# Substitutions in an antibody against a bacterial Tox-URI2 protein

The target is a bacterial Tox-URI2 domain-containing protein: MKPHGNSHDNMDEHHLYEILDKQENDIFKYGVSGDPLKEDGTSPRAEKQIRFLNKAVGWLRYFGEVLLTGIKGRKTAEDIENQYIEEYRKKHGRKPRGNS

Starting antibody Fv, numbered sequentially along each chain: VH: EVKLHQSGAELVNPGASVKISCKAPGYTSTSSKMEWVKQRPGHGLEWIGEINLVIGDTNYNEKFKDKATFTADTSSNTAYMQLSSLTSDDSAVYYCAKDEFKYWGQGTTVTVSS VL: DIELTQSPSSMYASLGERVTITCKASQDILGLLNWFQQKPGKSPKTLIYHASNLMDGVPSRFSGSGSGQDYSLIISSLEFEDMGIYYCLQTVKSPFTFGGGTKLELK

Here is the predicted structure of the unmutated complex.
């Protein structure tokens, strides 16, 4: 049985992810994706970006994290992403570098 | 299922400090954030704040920013919360939680003696 | 801070009865509402995340619904083990906040 039950079923299901920067100890980016999560719970969309970022710097600086799963509908997912970006902006005085 | 293990109960004197640990398993969670919650009878549940176990970033409820200090040991996947200058108002059960509060620790009772 | 108001604060219900508990937020929380059960002397156990997603291992008699500011937890047919205190929690905006709880007791 899959670890998430059937939250992966679905053309409408989205997840929110973040990409972390281990060198700056900072959140690089928030993002959303409607792609199904992998069996290990990772986001294919986030992992693709992380591979690109790490290749560009030559070491494993960037890491992915799925924050929320089972979000129904793209509009709701984008609204949640914007709320996370706004919370970050209020705390840090700027958007995450990958969301600017 | 994620099982969070917290350190044992504490009986401490007023004015002292206490440090509570919460260890997470490393394989079933995709989130690096650990949440901390206080529960007192008559005061409900209160979010204290959170720490990111990978990058060390913290976010404190303003109410607790002068009371609680979060640290983490990423190699052991363990978060710590230190409570300082203890008073009777700090006597409570403290929980850690992970993955959008889907998983909770067993709780750590702190009793500040009179 | 976002205030969550649960109703009722306590209730008695009979085995087999349909139970509804509500949580009203002071502003739109975008469906980011969790429901937890807590039994005396035990840690919280999450039942539902994001308003309507049932945690693995939670009986199907539990369900959640709602959007915007108004959310409900429903137990379709009450069982003895369902007694305890139920809480809602929003995670859209810091500080994260909990409802005041609903104590559910067997009649």
């Amino acid at each position: 049985m899959k670890p998430h039950g059937n939250s992966h079923d679905n053309m409408d299901e989205h997840h929110l992810y973040e990409i972390l920067d281990k060198q700056e100890n900072d959140i690089f980016k928030y993002g959303v994706s409607g792609d199904p999560l992998k069996e290990d719970g990772t986001s294919p969309r986030a992992e693709k970006q992380i591979r690109f970022l790490n290749k560009a710097v030559g070491w494993l600086r960037y890491f992915g994290e799925v924050l929320l799963t089972g979000i129904k509908g793209r509009k709701t997912a984008e609204d949640i992403e914007n709320q996370y970006i706004e919370e970050y902006r209020k705390k840090h005085g700027r958007k995450p570098r990958g969301n600017s | 299922e994620v099982k969070l293990h917290q350190s044992g109960a504490e009986l401490v004197n007023p004015g002292a400090s206490v440090k509570i640990s919460c260890k997470a398993p490393g394989y079933t969670s995709t989130s690096s954030k650990m949440e901390w919650v206080k529960q007192r009878p008559g005061h409900g549940l209160e979010w204290i704040g959170e720490i990111n176990l990978v990058i060390g970033d913290t976010n404190y409820n303003e109410k607790f920013k002068d009371k609680a200090t979060f640290t983490a040991d990423t190699s052991s996947n363990t978060a710590y919360m230190q409570l300082s200058s203890l008073t009777s108002d700090d006597s409570a059960v403290y929980y850690c939680a992970k993955d959008e509060f889907k998983y909770w620790g067993q709780g750590t009772t702190v009793t500040v003696s009179s | 801070d976002i205030e969550l108001t649960q109703s009722p604060s306590s209730m008695y219900a009979s085995l087999g009865e349909r139970v509804t508990i509500t949580c009203k937020a002071s502003q739109d929380i975008l469906g980011l509402l969790n429901w937890f059960q807590q039994k005396p002397g035990k840690s919280p156990k999450t039942l539902i995340y994001h308003a309507s997603n049932l945690m693995d291992g939670v009986p199907s008699r539990f369900s959640g619904s709602g959007s915007g500011q108004d959310y409900s937890l429903i137990i379709s047919s009450l069982e003895f083990e369902d007694m305890g205190i139920y809480y809602c929690l929003q995670t859209v905006k810091s500080p994260f906040t909990f409802g005041g709880g609903t104590k559910l007791e067997l009649k």

All structures and binding outcomes here are computed predictions, not measurements.

## Step 1

Problem: Heavy-chain Ser31, in CDR-H1, only grazes target Glu65, Val66 and Leu67. Does Ser31Leu strengthen or weaken the complex?

Solution: It is predicted to do neither, so serine stays. The leucine merely brushes target Glu65, apparently finding nowhere to bury its extra bulk.

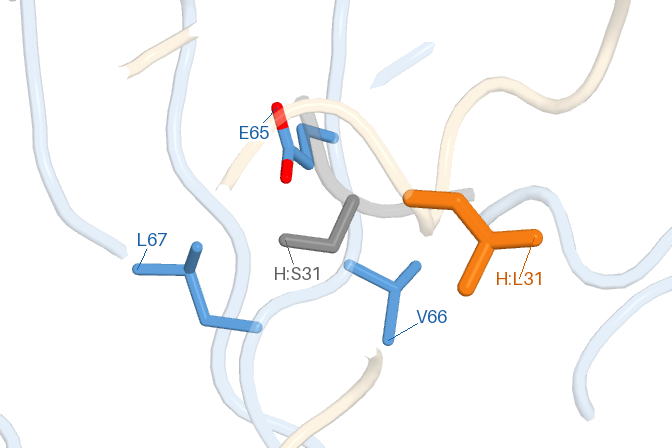
Heavy-chain Ser31Leu beside target Glu65, Val66 and Leu67, with the old side chain gray, the new one orange and target residues blue. Throughout, dashed lines are the polar contacts of just the one model drawn; the text goes by what most predictions agree on, which may be fewer bonds.

## Step 2

Problem: Light-chain His50, in CDR-L2, rests against target Leu68 and hydrogen-bonds to the backbone of target Thr69. How would you characterise the binding outcome of His50Leu?

Solution: Predicted binding improves greatly, and this becomes the current lead. The leucine lies against target Leu68 and Ile71, a greasy patch that probably suits it better than a polar ring. Hydrogen bonds to target Thr69 disappear, while heavy-chain Glu100 gains one to target Tyr84 and light-chain Val92 gains one to target Gln83.

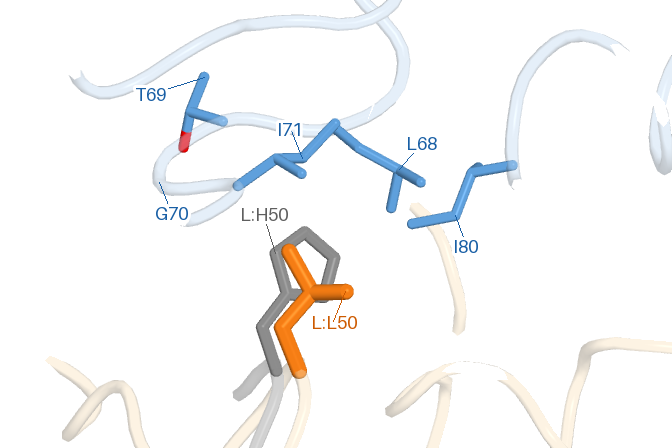
Light-chain His50Leu with target Leu68, Thr69, Gly70, Ile71 and Ile80.

## Step 3

Problem: Light-chain Leu30, in CDR-L1, sits against Asp79 and Ile80 on a target helix. Is Leu30Tyr good or bad for binding?

Solution: Very bad, by prediction, so leucine stays. The variant cannot be placed reliably on the target, leaving no contacts to interpret. The ring may simply be too large.

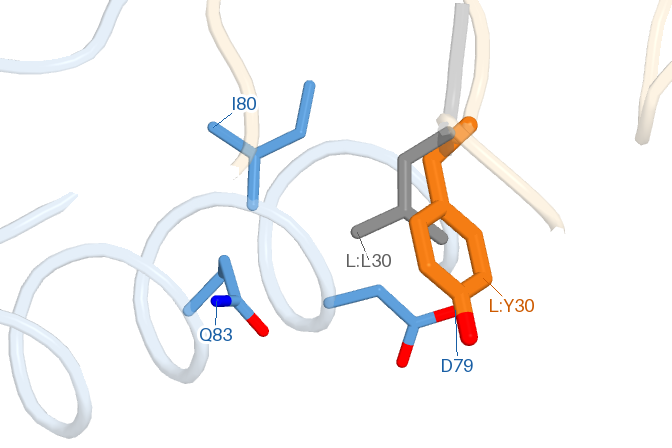
Light-chain Leu30Tyr, laid onto the earlier pose, near target Asp79, Ile80 and Gln83.

## Step 4

Problem: Light-chain Lys93, in CDR-L3, lies near the similarly charged target Lys90. Would passing over Lys93Pro mean missing a better binder?

Solution: No, it is expected to bind about the same, and lysine stays. Proline removes the charge and touches target Glu87, to which light-chain Ser94 now hydrogen-bonds. Light-chain Val92, however, loses its bond to target Gln83, so gains and losses may cancel.

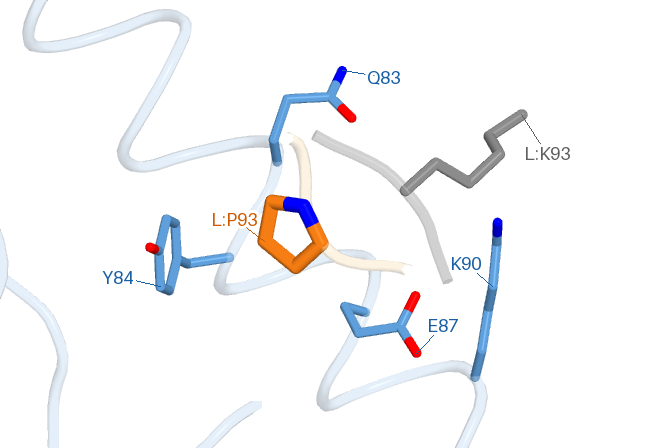
Light-chain Lys93Pro with target Gln83, Tyr84, Glu87 and Lys90.

## Step 5

Problem: Heavy-chain Ile55, in CDR-H2, nestles against target Leu20, Asn25 and Asp26. Does Ile55Thr sacrifice binding strength?

Solution: Yes, predicted strength falls, so isoleucine stays. Threonine keeps target Asn25 and Asp26 but loses Leu20, and heavy-chain Val54 leaves target Lys22. New hydrogen bonds elsewhere apparently cannot repay the lost nonpolar contact.

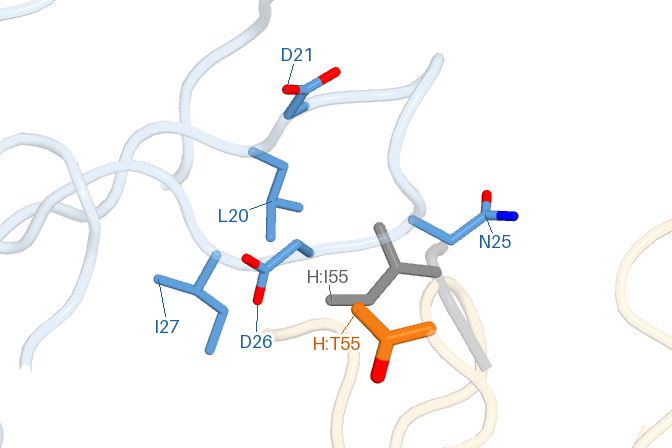
Heavy-chain Ile55Thr with target Leu20, Asp21, Asn25, Asp26 and Ile27.

## Step 6

Problem: Light-chain Leu32, in CDR-L1, touches target Ile80. Could you tell me whether Leu32His is likely to hurt the interaction?

Solution: Yes, it is predicted to hurt badly, and leucine stays. The antibody shifts, and histidine trades target Ile80 for contact with Leu68 and hydrogen bonds to Thr69. Heavy-chain Lys33 gains a salt bridge to target Glu18, but heavy-chain Glu100 loses target Leu68 and Tyr84. A nonpolar residue here probably helps seat the antibody.

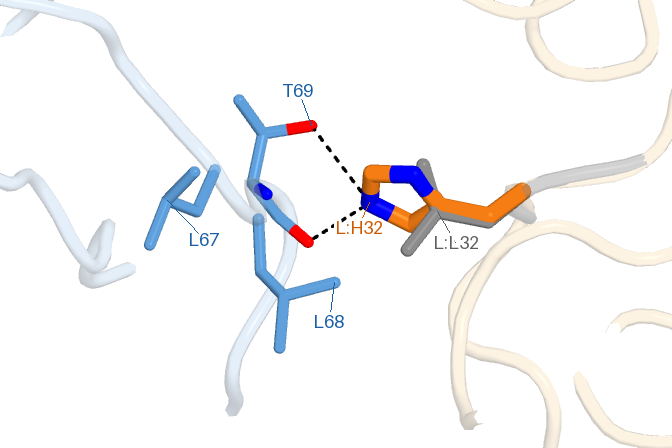
Light-chain Leu32His, with the old binder laid onto the new pose, near target Leu67, Leu68 and Thr69.

## Step 7

Problem: Heavy-chain Glu100, in CDR-H3, leans on target Leu68 and hydrogen-bonds to target Tyr84. Does Glu100Ile strengthen or weaken the complex?

Solution: It strengthens the modelled complex and becomes the current lead. Isoleucine gives up the hydrogen bond but meets both target Leu67 and Leu68, while light-chain Leu32 also closes onto Leu68. Covering these leucines with hydrocarbon is probably cheaper than stripping water from a carboxylate beside them.

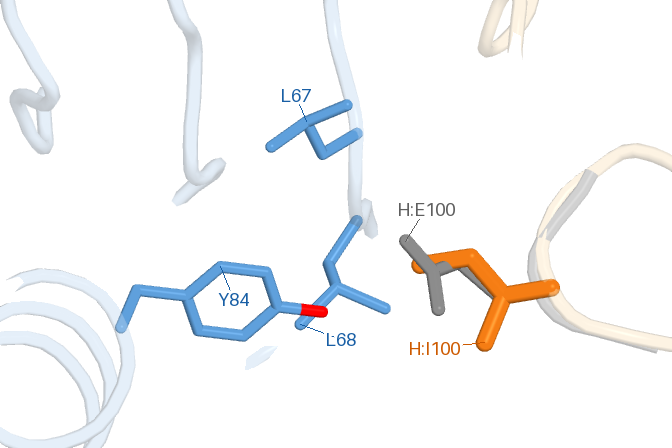
Heavy-chain Glu100Ile with target Leu67, Leu68 and Tyr84.

## Step 8

Problem: In the current lead, light-chain Lys93 rests on target Glu87. How would you characterise Lys93Pro in this setting?

Solution: Predicted binding is essentially unchanged, so lysine stays. Proline touches target Tyr84 as well as Glu87, but heavy-chain Val54 loses target Leu20 and light-chain Leu32 loses target Leu68. Again, the exchange seems even.

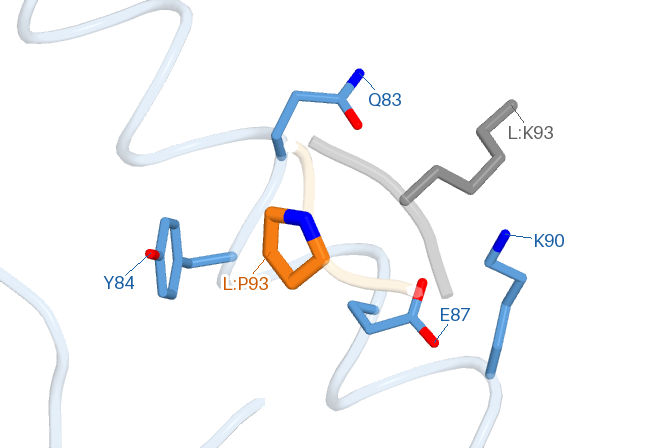
Light-chain Lys93Pro in the Ile100 background, with target Gln83, Tyr84, Glu87 and Lys90.

## Step 9

Problem: Heavy-chain Asn59, in CDR-H2, lies against target Lys91 and hydrogen-bonds to it. Is Asn59Gln good or bad for binding?

Solution: Neither, according to the prediction, and asparagine stays. The longer amide only skims target Lys91, suggesting that the lost bond contributes little.

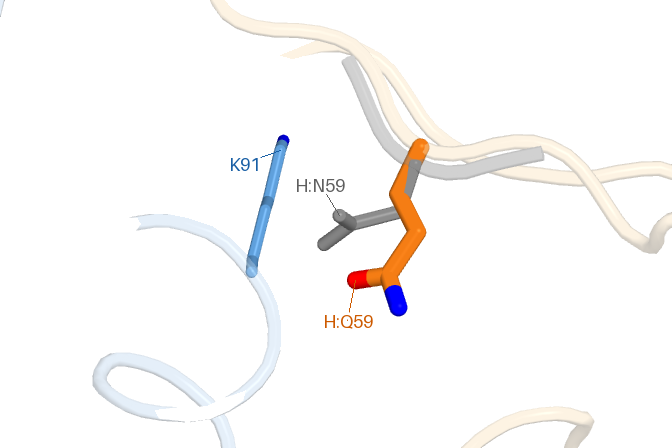
Heavy-chain Asn59Gln beside target Lys91.

## Step 10

Problem: Heavy-chain Ile55 still contacts target Leu20, Asn25 and Asp26. Would passing over Ile55Tyr mean missing a better binder?

Solution: No, predicted binding declines, so isoleucine stays. Tyrosine keeps target Leu20 and reaches Lys22 and Phe63, but leaves Asn25 and Asp26. Heavy-chain Val54 loses target Leu20 and Lys22, and light-chain Leu50 loses target Leu68. Since threonine also fared worse, the site seems to favor a medium-sized nonpolar side chain.

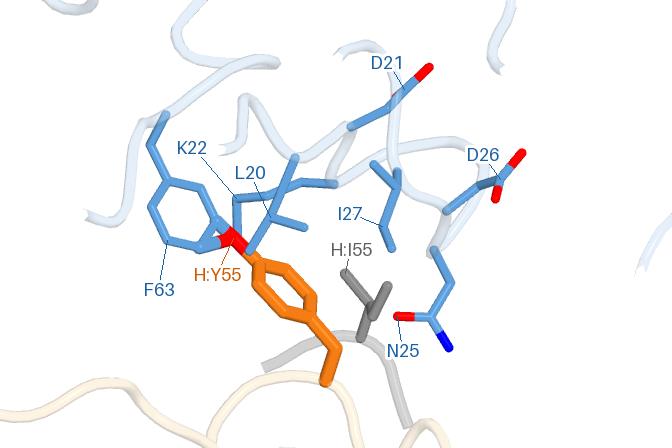
Heavy-chain Ile55Tyr with target Leu20, Asp21, Lys22, Asn25, Asp26, Ile27 and Phe63.

## Step 11

Problem: Heavy-chain Asp57, in CDR-H2, forms a salt bridge with target Lys91. Does Asp57Tyr sacrifice binding strength?

Solution: No, predicted strength improves, making this the current lead. Tyrosine settles against target Ile27 and His92 and hydrogen-bonds to Lys91 and His92, a combination that probably outweighs the salt bridge. Heavy-chain Asn52 also gains a hydrogen bond to target Glu65, and heavy-chain Thr30 and Ile55 meet target Gly41 and Lys22 respectively, though heavy-chain Val54 loses contacts.

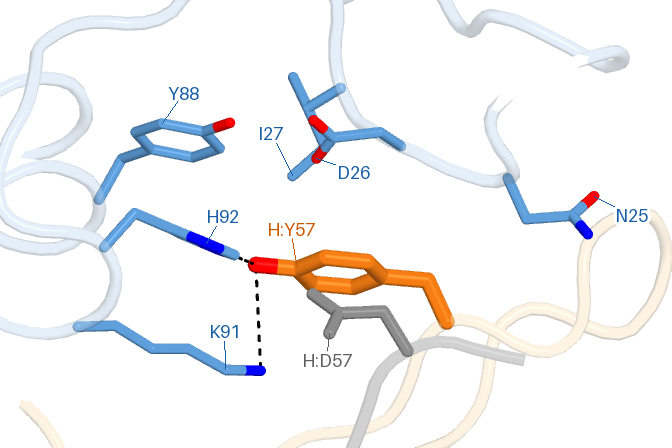
Heavy-chain Asp57Tyr with target Asn25, Asp26, Ile27, Tyr88, Lys91 and His92.

## Step 12

Problem: Heavy-chain Tyr57 touches target Ile27 and His92 and hydrogen-bonds to Lys91 and His92. Could you say whether Tyr57Phe is likely to hurt the interaction?

Solution: Yes, it is expected to hurt, so tyrosine stays. Phenylalanine preserves the ring contacts but makes neither hydrogen bond. The two residues differ only by the hydroxyl, which points to that group as a real contributor.

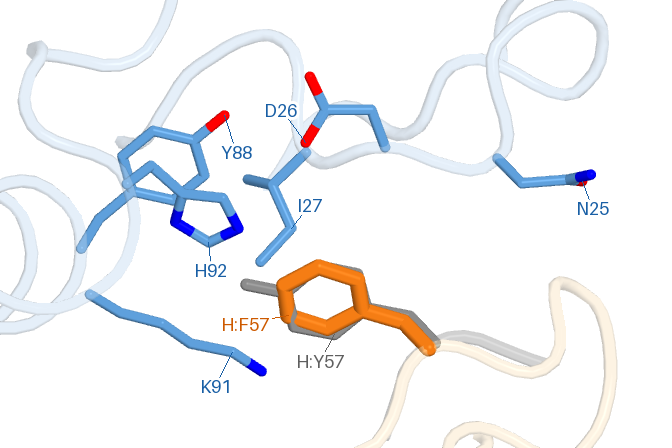
Heavy-chain Tyr57Phe with target Asn25, Asp26, Ile27, Tyr88, Lys91 and His92.

## Step 13

Problem: Consider the same heavy-chain Tyr57, engaging target Ile27, Lys91 and His92. Does Tyr57Ser strengthen or weaken the complex?

Solution: It weakens the modelled complex, and tyrosine stays. Serine makes no lasting target contact, and the neighbouring gains from step 11 vanish. A hydroxyl seems to help only with the ring to carry it across and cover the surface.

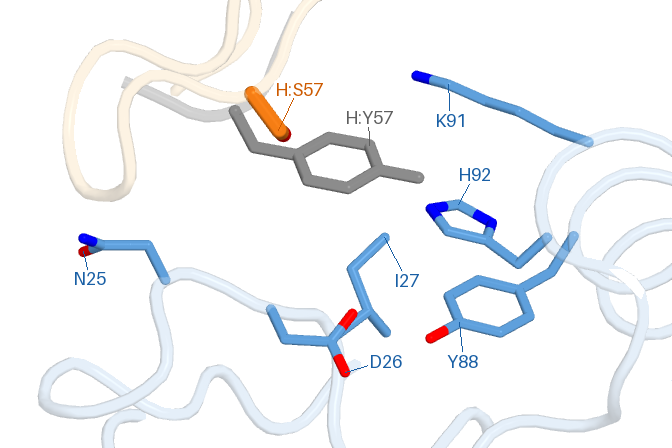
Heavy-chain Tyr57Ser with target Asn25, Asp26, Ile27, Tyr88, Lys91 and His92.

## Step 14

Problem: Light-chain Leu32 now touches both target Leu68 and Ile80. How would you characterise the binding outcome of Leu32Asp?

Solution: Predicted binding is severely impaired, so leucine stays. No trustworthy arrangement of the complex emerges. Burying a charge against these nonpolar residues is probably costly, consistent with the poor showing of polar histidine here.

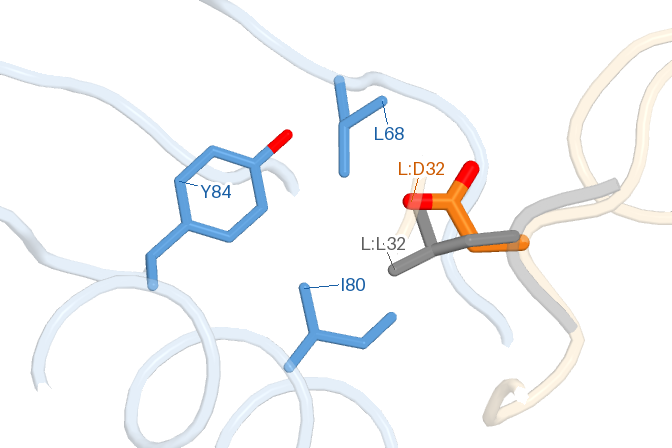
Light-chain Leu32Asp, laid onto the earlier pose, near target Leu68, Ile80 and Tyr84.

## Step 15

Problem: Heavy-chain Thr28, in CDR-H1, makes no consistent contact with the target. Is Thr28Ser good or bad for binding?

Solution: Neither, by prediction, and threonine stays. Serine also remains clear of the target, which likely explains the indifference. Heavy-chain Tyr57 gains some contact with target Lys91, to no evident benefit.

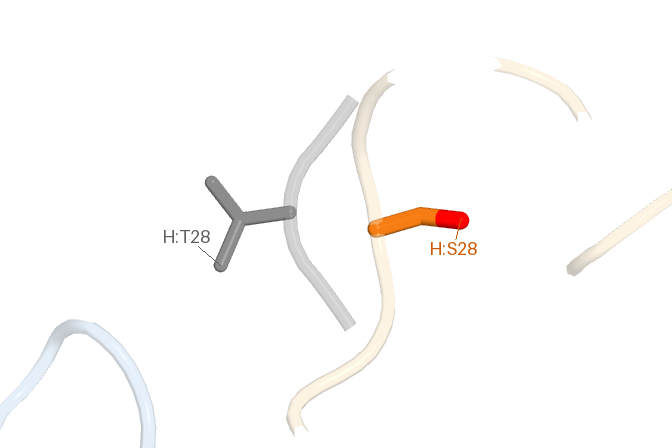
Heavy-chain Thr28Ser, with the old binder laid onto the new pose and no target residue near enough to draw.

## What this target wants from a binder

The best design combines light-chain His50Leu with heavy-chain Asp57Tyr/Glu100Ile. It has a confidently modelled interface and is predicted to bind far better than the starting antibody.

Its sequence is: VH: EVKLHQSGAELVNPGASVKISCKAPGYTSTSSKMEWVKQRPGHGLEWIGEINLVIGYTNYNEKFKDKATFTADTSSNTAYMQLSSLTSDDSAVYYCAKDIFKYWGQGTTVTVSS VL: DIELTQSPSSMYASLGERVTITCKASQDILGLLNWFQQKPGKSPKTLIYLASNLMDGVPSRFSGSGSGQDYSLIISSLEFEDMGIYYCLQTVKSPFTFGGGTKLELK

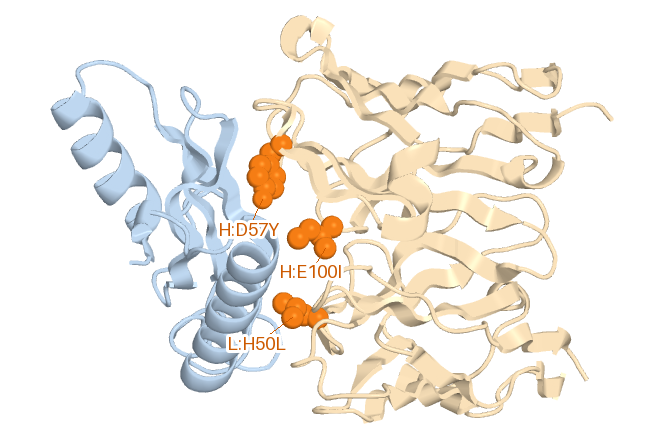
The whole final complex, with the target pale blue, the binder pale orange and side chains that differ from the start as orange spheres.

The predictions favor aliphatic side chains over the patch formed by target Leu67, Leu68, Ile71 and Ile80: leucines at light-chain positions 30, 32 and 50, and isoleucine at heavy-chain position 100. In CDR-H2, they favor heavy-chain Ile55 against target Leu20 and its neighbours, and heavy-chain Tyr57, whose ring covers target Ile27 and His92 while it hydrogen-bonds to Lys91 and His92. Hydrogen bonds from heavy-chain Ser32 and Asn52 to target Glu65 accompany these anchors, though neither residue was varied.

The predictions disfavor polar or charged residues on the leucine-rich patch, even ones that add hydrogen bonds. They also disfavor tyrosine at light-chain position 30, threonine or tyrosine at heavy-chain position 55, and losing either the ring or the hydroxyl at heavy-chain position 57. The substitutions tried at heavy-chain positions 28, 31 and 59 and light-chain position 93 make little predicted difference.